# Mutations in a minibinder designed against a Pseudoalteromonas isochorismatase

The target is an isochorismatase from Pseudoalteromonas, and the sequence used may represent a single domain of it.

Target sequence: MSKLNETEIKKQLSDLMPFHQGEIHDSDNLIALGLDSMSILKLLNQWRSRGADVSFSALVEEPTLAAWKNKLLS

The site is a mainly helical surface where the target's nonpolar I31, M38, L41, F56 and V60 lie among its polar D36, S37, K42, N45, R48 and S57. The binder, a 90-residue miniprotein, meets it with helices 1 and 2.

Starting binder sequence: DEEDEEEEINNRQFEFALEELARLLRAIEEAEEDDEETRRLERTILMYIAALFEFAEEYGISESLRRRFRRLARAFIRWRRRRRRRRKKQ

The two are predicted to dock like this:
Amino acid sequence: MSKLNETEIKKQLSDLMPFHQGEIHDSDNLIALGLDSMSILKLLNQWRSRGADVSFSALVEEPTLAAWKNKLLS
Amino acid sequence: DEEDEEEEINNRQFEFALEELARLLRAIEEAEEDDEETRRLERTILMYIAALFEFAEEYGISESLRRRFRRLARAFIRWRRRRRRRRKKQ
Repeated sequence: MSKLNETEIKKQLSDLMPFHQGEIHDSDNLIALGLDSMSILKLLNQWRSRGADVSFSALVEEPTLAAWKNKLLS
Repeated sequence: DEEDEEEEINNRQFEFALEELARLLRAIEEAEEDDEETRRLERTILMYIAALFEFAEEYGISESLRRRFRRLARAFIRWRRRRRRRRKKQ
């Protein structure tokens, strides 16, 4: 797990949204798809342990895959 | 040992989250209007409180940190009560 990438992010999200079928698209609202607040916190903790500098408020204010990729991968 | 290290990590993560929550509370208390940005911040705080409540149920979190969490949650409840009164006035 030397670096975070889009494939890993999508897998982590898919594992936490078992009722969502199909691909997660860049414009999808992840909260509307069923990602709950505890799951967001768990992901945030994992991403921060790998060096990501992102806040809980930043994630929930723009809860799309596109926005999250921009904050995590840039 | 590994279990002690995991508990310490969980407590540090919880404490960091409480510092973020406290900052959000200060921001919403300073908001002057009931606009969409304030409503977004309120929803964010609600989600954070829910997440932290579940986190503390799942992991061993120190009593001192739990007390800090309860104080912040109570402060948010007081803010919501004041806002309800302000909305009736306006």

All structures and effects come from comparing computed models, and none is measured. Each step mutates the template, meaning the best binder so far.

## Step 1: T44->S

The T44->S variant is predicted to bind much less strongly. In the template, T44 on helix 2 rests against target S57 and V60, whereas the variant cannot be placed on the target reliably. Serine keeps the hydroxyl but lacks the methyl group, which suggests that nonpolar contact matters here. T44 stays.

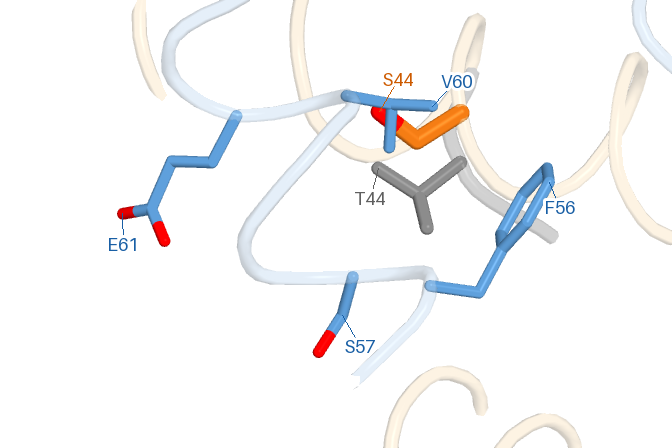
T44->S near target F56, S57, V60 and E61, with the old side chain gray, the new one orange and target residues blue. These views use one predicted model apiece and draw its polar contacts as dashes; the text goes by what most predictions agree on, which may be fewer bonds.

## Step 2: A51->V + E58->W

Following A51->V + E58->W, the binder is predicted to bind far less tightly, and its position becomes uncertain. On helix 2, A51 sits against target S37 and L41, while E58 touches target M38 and forms a salt bridge with target K42. Valine may crowd a close fit, and tryptophan removes the charge. Either could be responsible, and neither is kept.

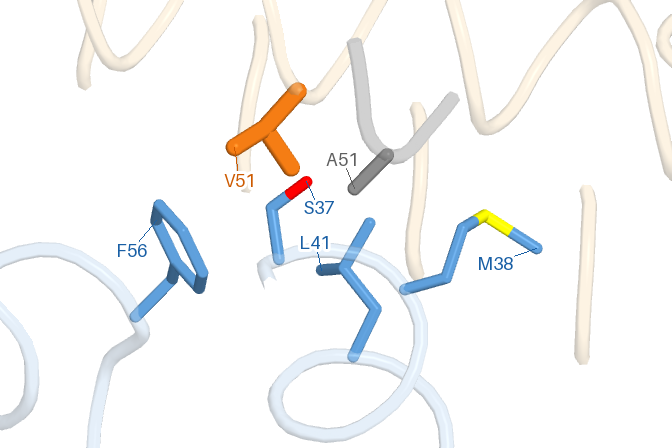
A51->V beside target S37, M38, L41 and F56.

## Step 3: E20->Y + F55->W

Next to the template, the E20->Y + F55->W variant is expected to bind far worse. No dependable binding mode emerges. Tyrosine cannot reproduce the salt bridge from E20 on helix 1 to target R48, and tryptophan enlarges a helix 2 ring that lies against target M38 and L41. This step cannot separate the effects, and both mutations are dropped.

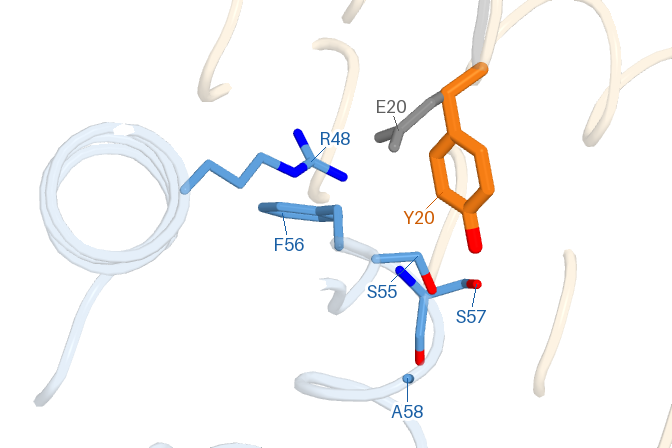
E20->Y, overlaid on the template's pose, with target R48, S55, F56, S57 and A58.

## Step 4: T44->P + A51->V

The T44->P + A51->V variant is computed to bind much more weakly, and the model finds no convincing placement for it. Proline replaces the side chain facing target S57 and V60 and tends to disrupt helices. Valine again adds bulk toward target S37 and L41, but without a test on its own its role remains unresolved. The template is unchanged.

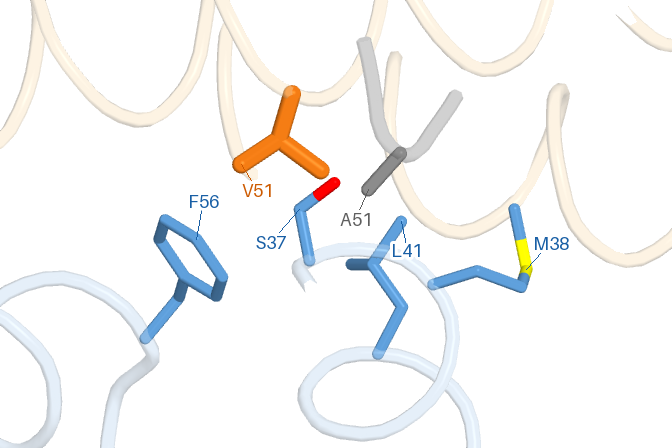
A51->V with target S37, M38, L41 and F56.

## Step 5: A50->D

Following A50->D, the binder is predicted to bind more tightly. A50 on helix 2 only grazes target S37, whereas aspartate reaches it and forms a hydrogen bond. The backbone hydrogen bond between binder M47 and that serine disappears, so the short carboxylate appears to be the better partner. This variant becomes the template.

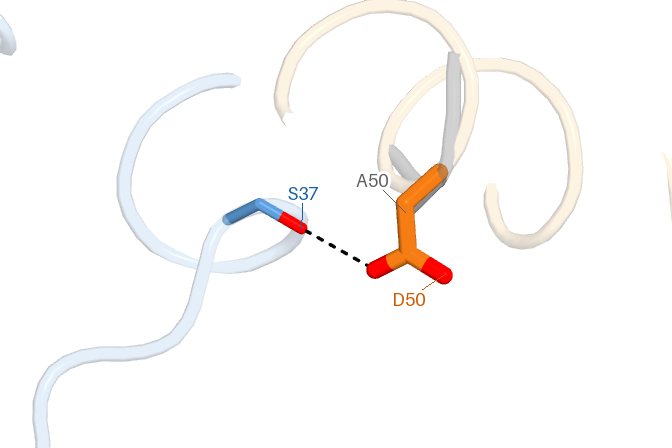
A50->D next to target S37.

## Step 6: Y48->F

Next to the template, the Y48->F variant is expected to bind about equally well. Both rings lie against target F56 from helix 2, suggesting that the hydroxyl is dispensable. Binder E20 gains contact with target F56 and hydrogen bonds to target S57, including its backbone, without a clear net benefit. Y48 is retained.

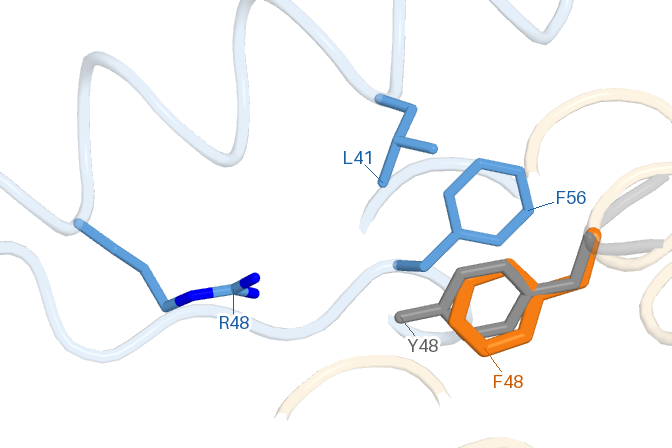
Y48->F among target L41, R48 and F56.

## Step 7: D35->N

The D35->N variant is modelled as binding about as strongly as the template. This loop position makes no lasting target contact as either residue, so its charge seems unimportant. A hydrogen bond from binder E20 to the backbone of target F56 is lost at little apparent cost. The mutation is not adopted.

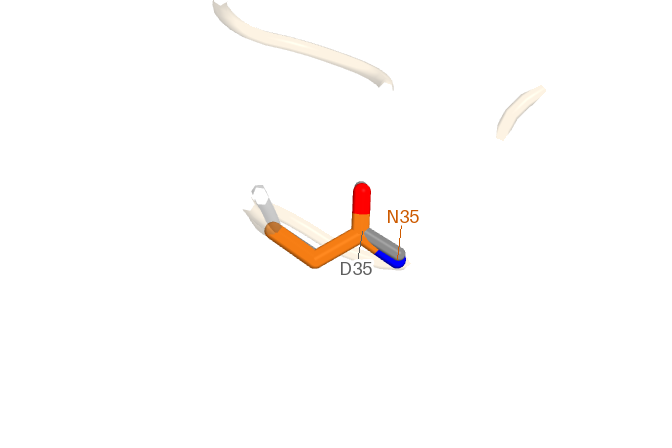
D35->N, with no target residue close enough to be drawn.

## Step 8: R40->H

Following R40->H, the binder is predicted to bind far less tightly. R40 on helix 2 has no persistent target contact in this template, while histidine touches target E61, so the contacts do not explain the loss. One possibility is that arginine's positive charge attracts E61 in a way that mostly neutral histidine cannot. R40 stays.

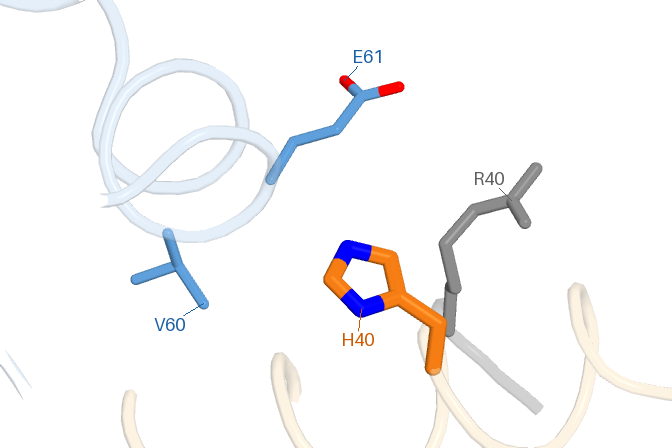
R40->H near target V60 and E61.

## Step 9: E58->D

Next to the template, the E58->D variant is expected to bind far worse. Its position on the target is no longer well defined. Aspartate preserves the charge but is shorter and less favorable in a helix, and it may fail to reach target M38 and K42. Charge alone seems insufficient, and E58 is kept.

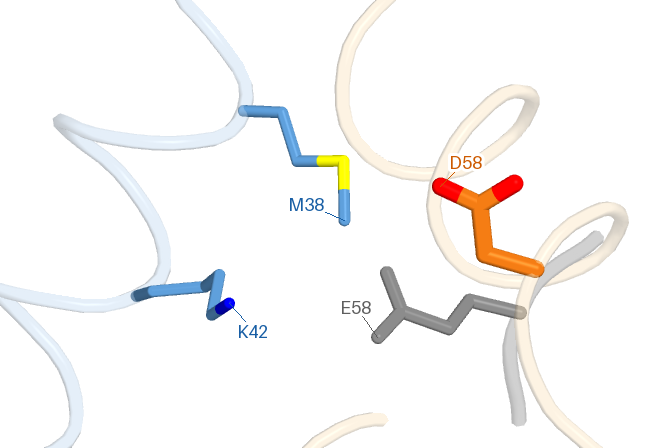
E58->D with target M38 and K42.

## Step 10: Q13->Y + D50->S

The Q13->Y + D50->S variant is computed to bind much less strongly. On helix 1, tyrosine touches target N45 as glutamine does, and binder L24 gains contact with target S57. Serine at position 50, however, only brushes target S37, and the hydrogen bond is gone. That loss is a plausible cause given step 5, although the tyrosine may contribute. Both are discarded.

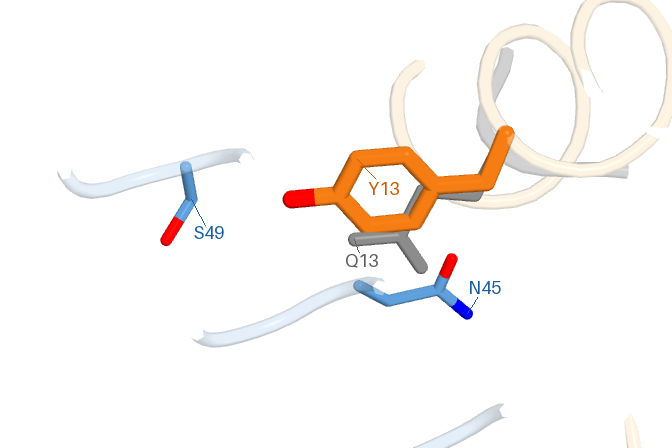
Q13->Y beside target N45 and S49.

## Step 11: F16->L + F55->D

Following F16->L + F55->D, the binder is predicted to bind far less tightly, with no trustworthy docked arrangement. Leucine removes the flat helix 1 ring that lies against target R48. Aspartate puts a charge where F55 covers the nonpolar target M38 and L41. Either change could be costly, and both phenylalanines remain.

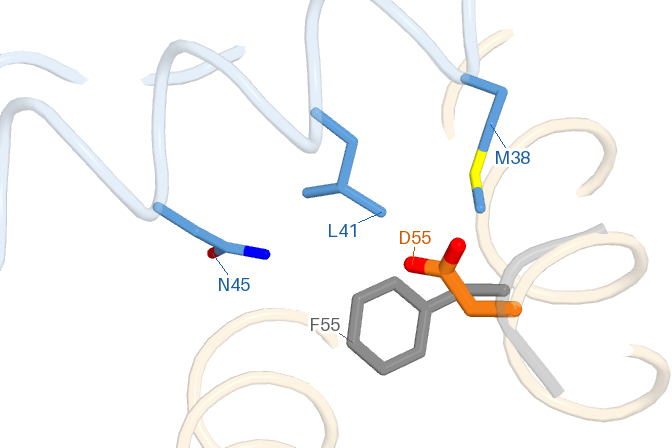
F55->D, overlaid on the template's pose, with target M38, L41 and N45.

## Step 12: E42->D + E54->Q

Next to the template, the E42->D + E54->Q variant is expected to bind better. Both positions are on helix 2, and position 42 stays clear of the target. Glutamine at 54 preserves the contact with target M38 while removing a negative charge close to target D36. Binder Y59 also gains contact with target K42, and binder E20 loses its hydrogen bond to the backbone of target F56. Relief of repulsion is a reasonable explanation, but neither mutation is isolated. Both enter the template.

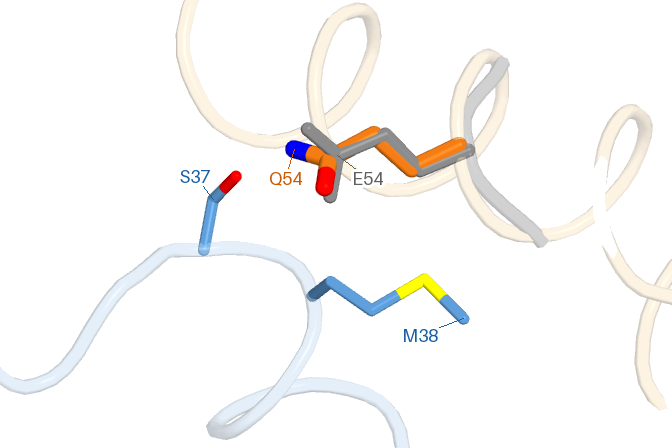
E54->Q near target S37 and M38.

## Step 13: Q13->E

The Q13->E variant is predicted to bind less strongly. Glutamate keeps the contact with target N45 and adds a hydrogen bond to it, but target K42 loses both its salt bridge with binder E58 and its contact with binder Y59. The local gain may come with a shift that loosens the interface elsewhere. Q13 stays.

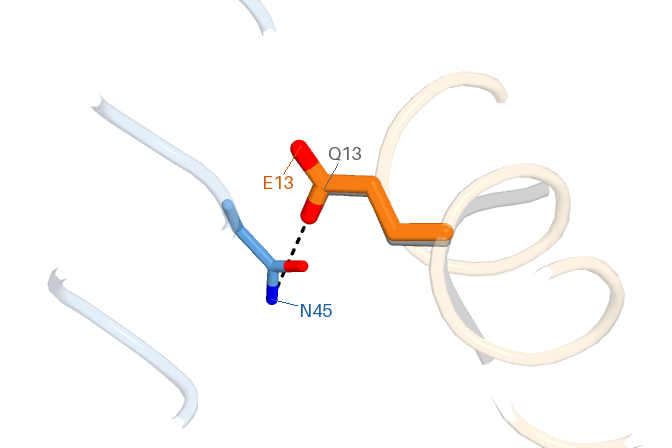
Q13->E next to target N45.

## Step 14: F55->W

Following F55->W, the binder is predicted to bind less tightly. Tryptophan still lies against target M38 and L41 and also reaches target K42, while binder Y59 loses its contact with that lysine. The larger ring may displace a neighbor without fitting better itself. It could likewise account for part of the loss in step 3. F55 is retained.

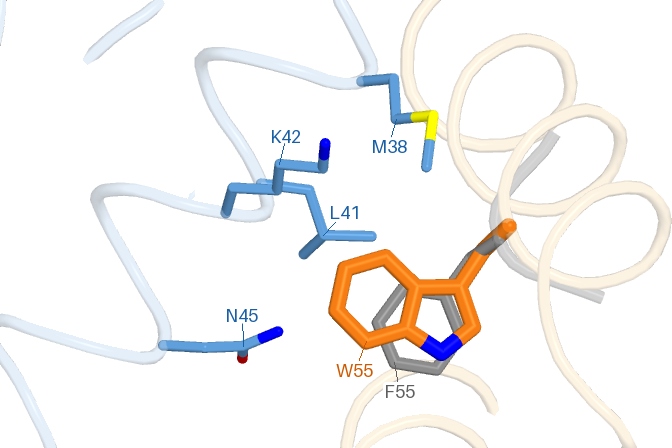
F55->W among target M38, L41, K42 and N45.

## Step 15: A17->N + R23->A

Next to the template, the A17->N + R23->A variant is expected to bind better. On helix 1, asparagine forms a hydrogen bond with target N45, which A17 does not engage. Position 23 makes no stable target contact before or after, and binder F55 loses contact with target M38. The pairing of amides is the likelier source of the gain, though an indirect effect of R23->A is possible. Both are carried forward.

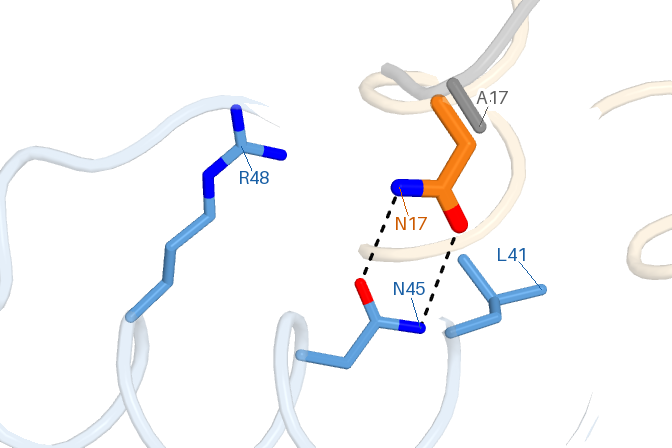
A17->N with target L41, N45 and R48.

## Step 16: L52->Y + Q54->W

The L52->Y + Q54->W variant is modelled as binding much less strongly. On helix 2, position 52 still touches target L41 and position 54 still touches target M38, so the contacts offer no explanation. The larger aromatic side chains may crowd the interface or strain the binder's fold. Neither is kept.

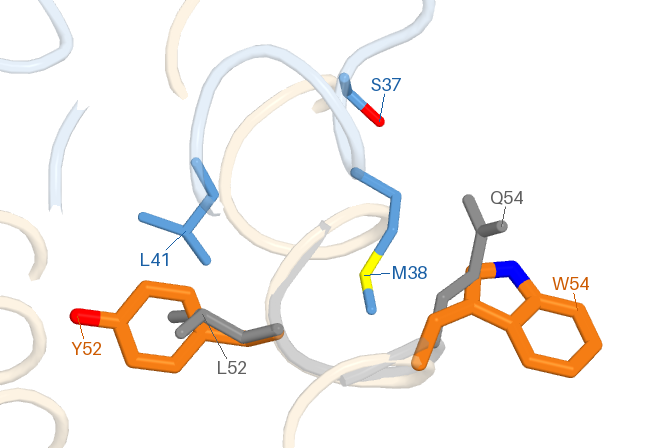
L52->Y + Q54->W beside target S37, M38 and L41.

## The final design

The best design is that of step 15, which carries A17->N + R23->A + E42->D + A50->D + E54->Q. It is predicted to bind far better than the starting binder, and its interface is modelled with confidence.

Final binder sequence: DEEDEEEEINNRQFEFNLEELAALLRAIEEAEEDDEETRRLDRTILMYIDALFQFAEEYGISESLRRRFRRLARAFIRWRRRRRRRRKKQ

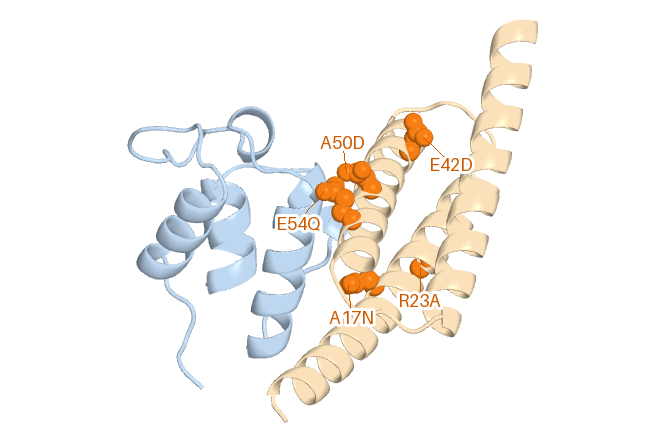
The final complex, with the target pale blue, the binder pale orange and side chains that differ from the start as orange spheres.

## What this target wants from a binder

The predictions favor a closely fitted nonpolar center on helix 2. Binder T44 meets target S57 and V60, and binder M47 covers target I31, F56 and V60. Tyrosine or phenylalanine at binder position 48 suits target F56, while binder A51, L52 and F55 gather around target L41.

Around that center, they favor polar side chains of matching length and charge. These are aspartate at 50 for target S37, glutamate at 58 beside target M38, and arginine at 40, which touches target E61 in the final model. Neutral glutamine at 54 near target D36 and asparagine at 17 for target N45 also appear suitable, though each arrives with a second mutation. Helix 1 retains Q13 against target N45, with F16 and E20 against target R48.

The predictions disfavor shortening T44 or E58, histidine at 40, glutamate at 13 and tryptophan at 55. Added bulk at 51, 52 or 54 is also suspect, although it is tested only in combinations. An extra contact is not enough by itself, as steps 8, 13 and 14 each add one and still lower the predicted affinity.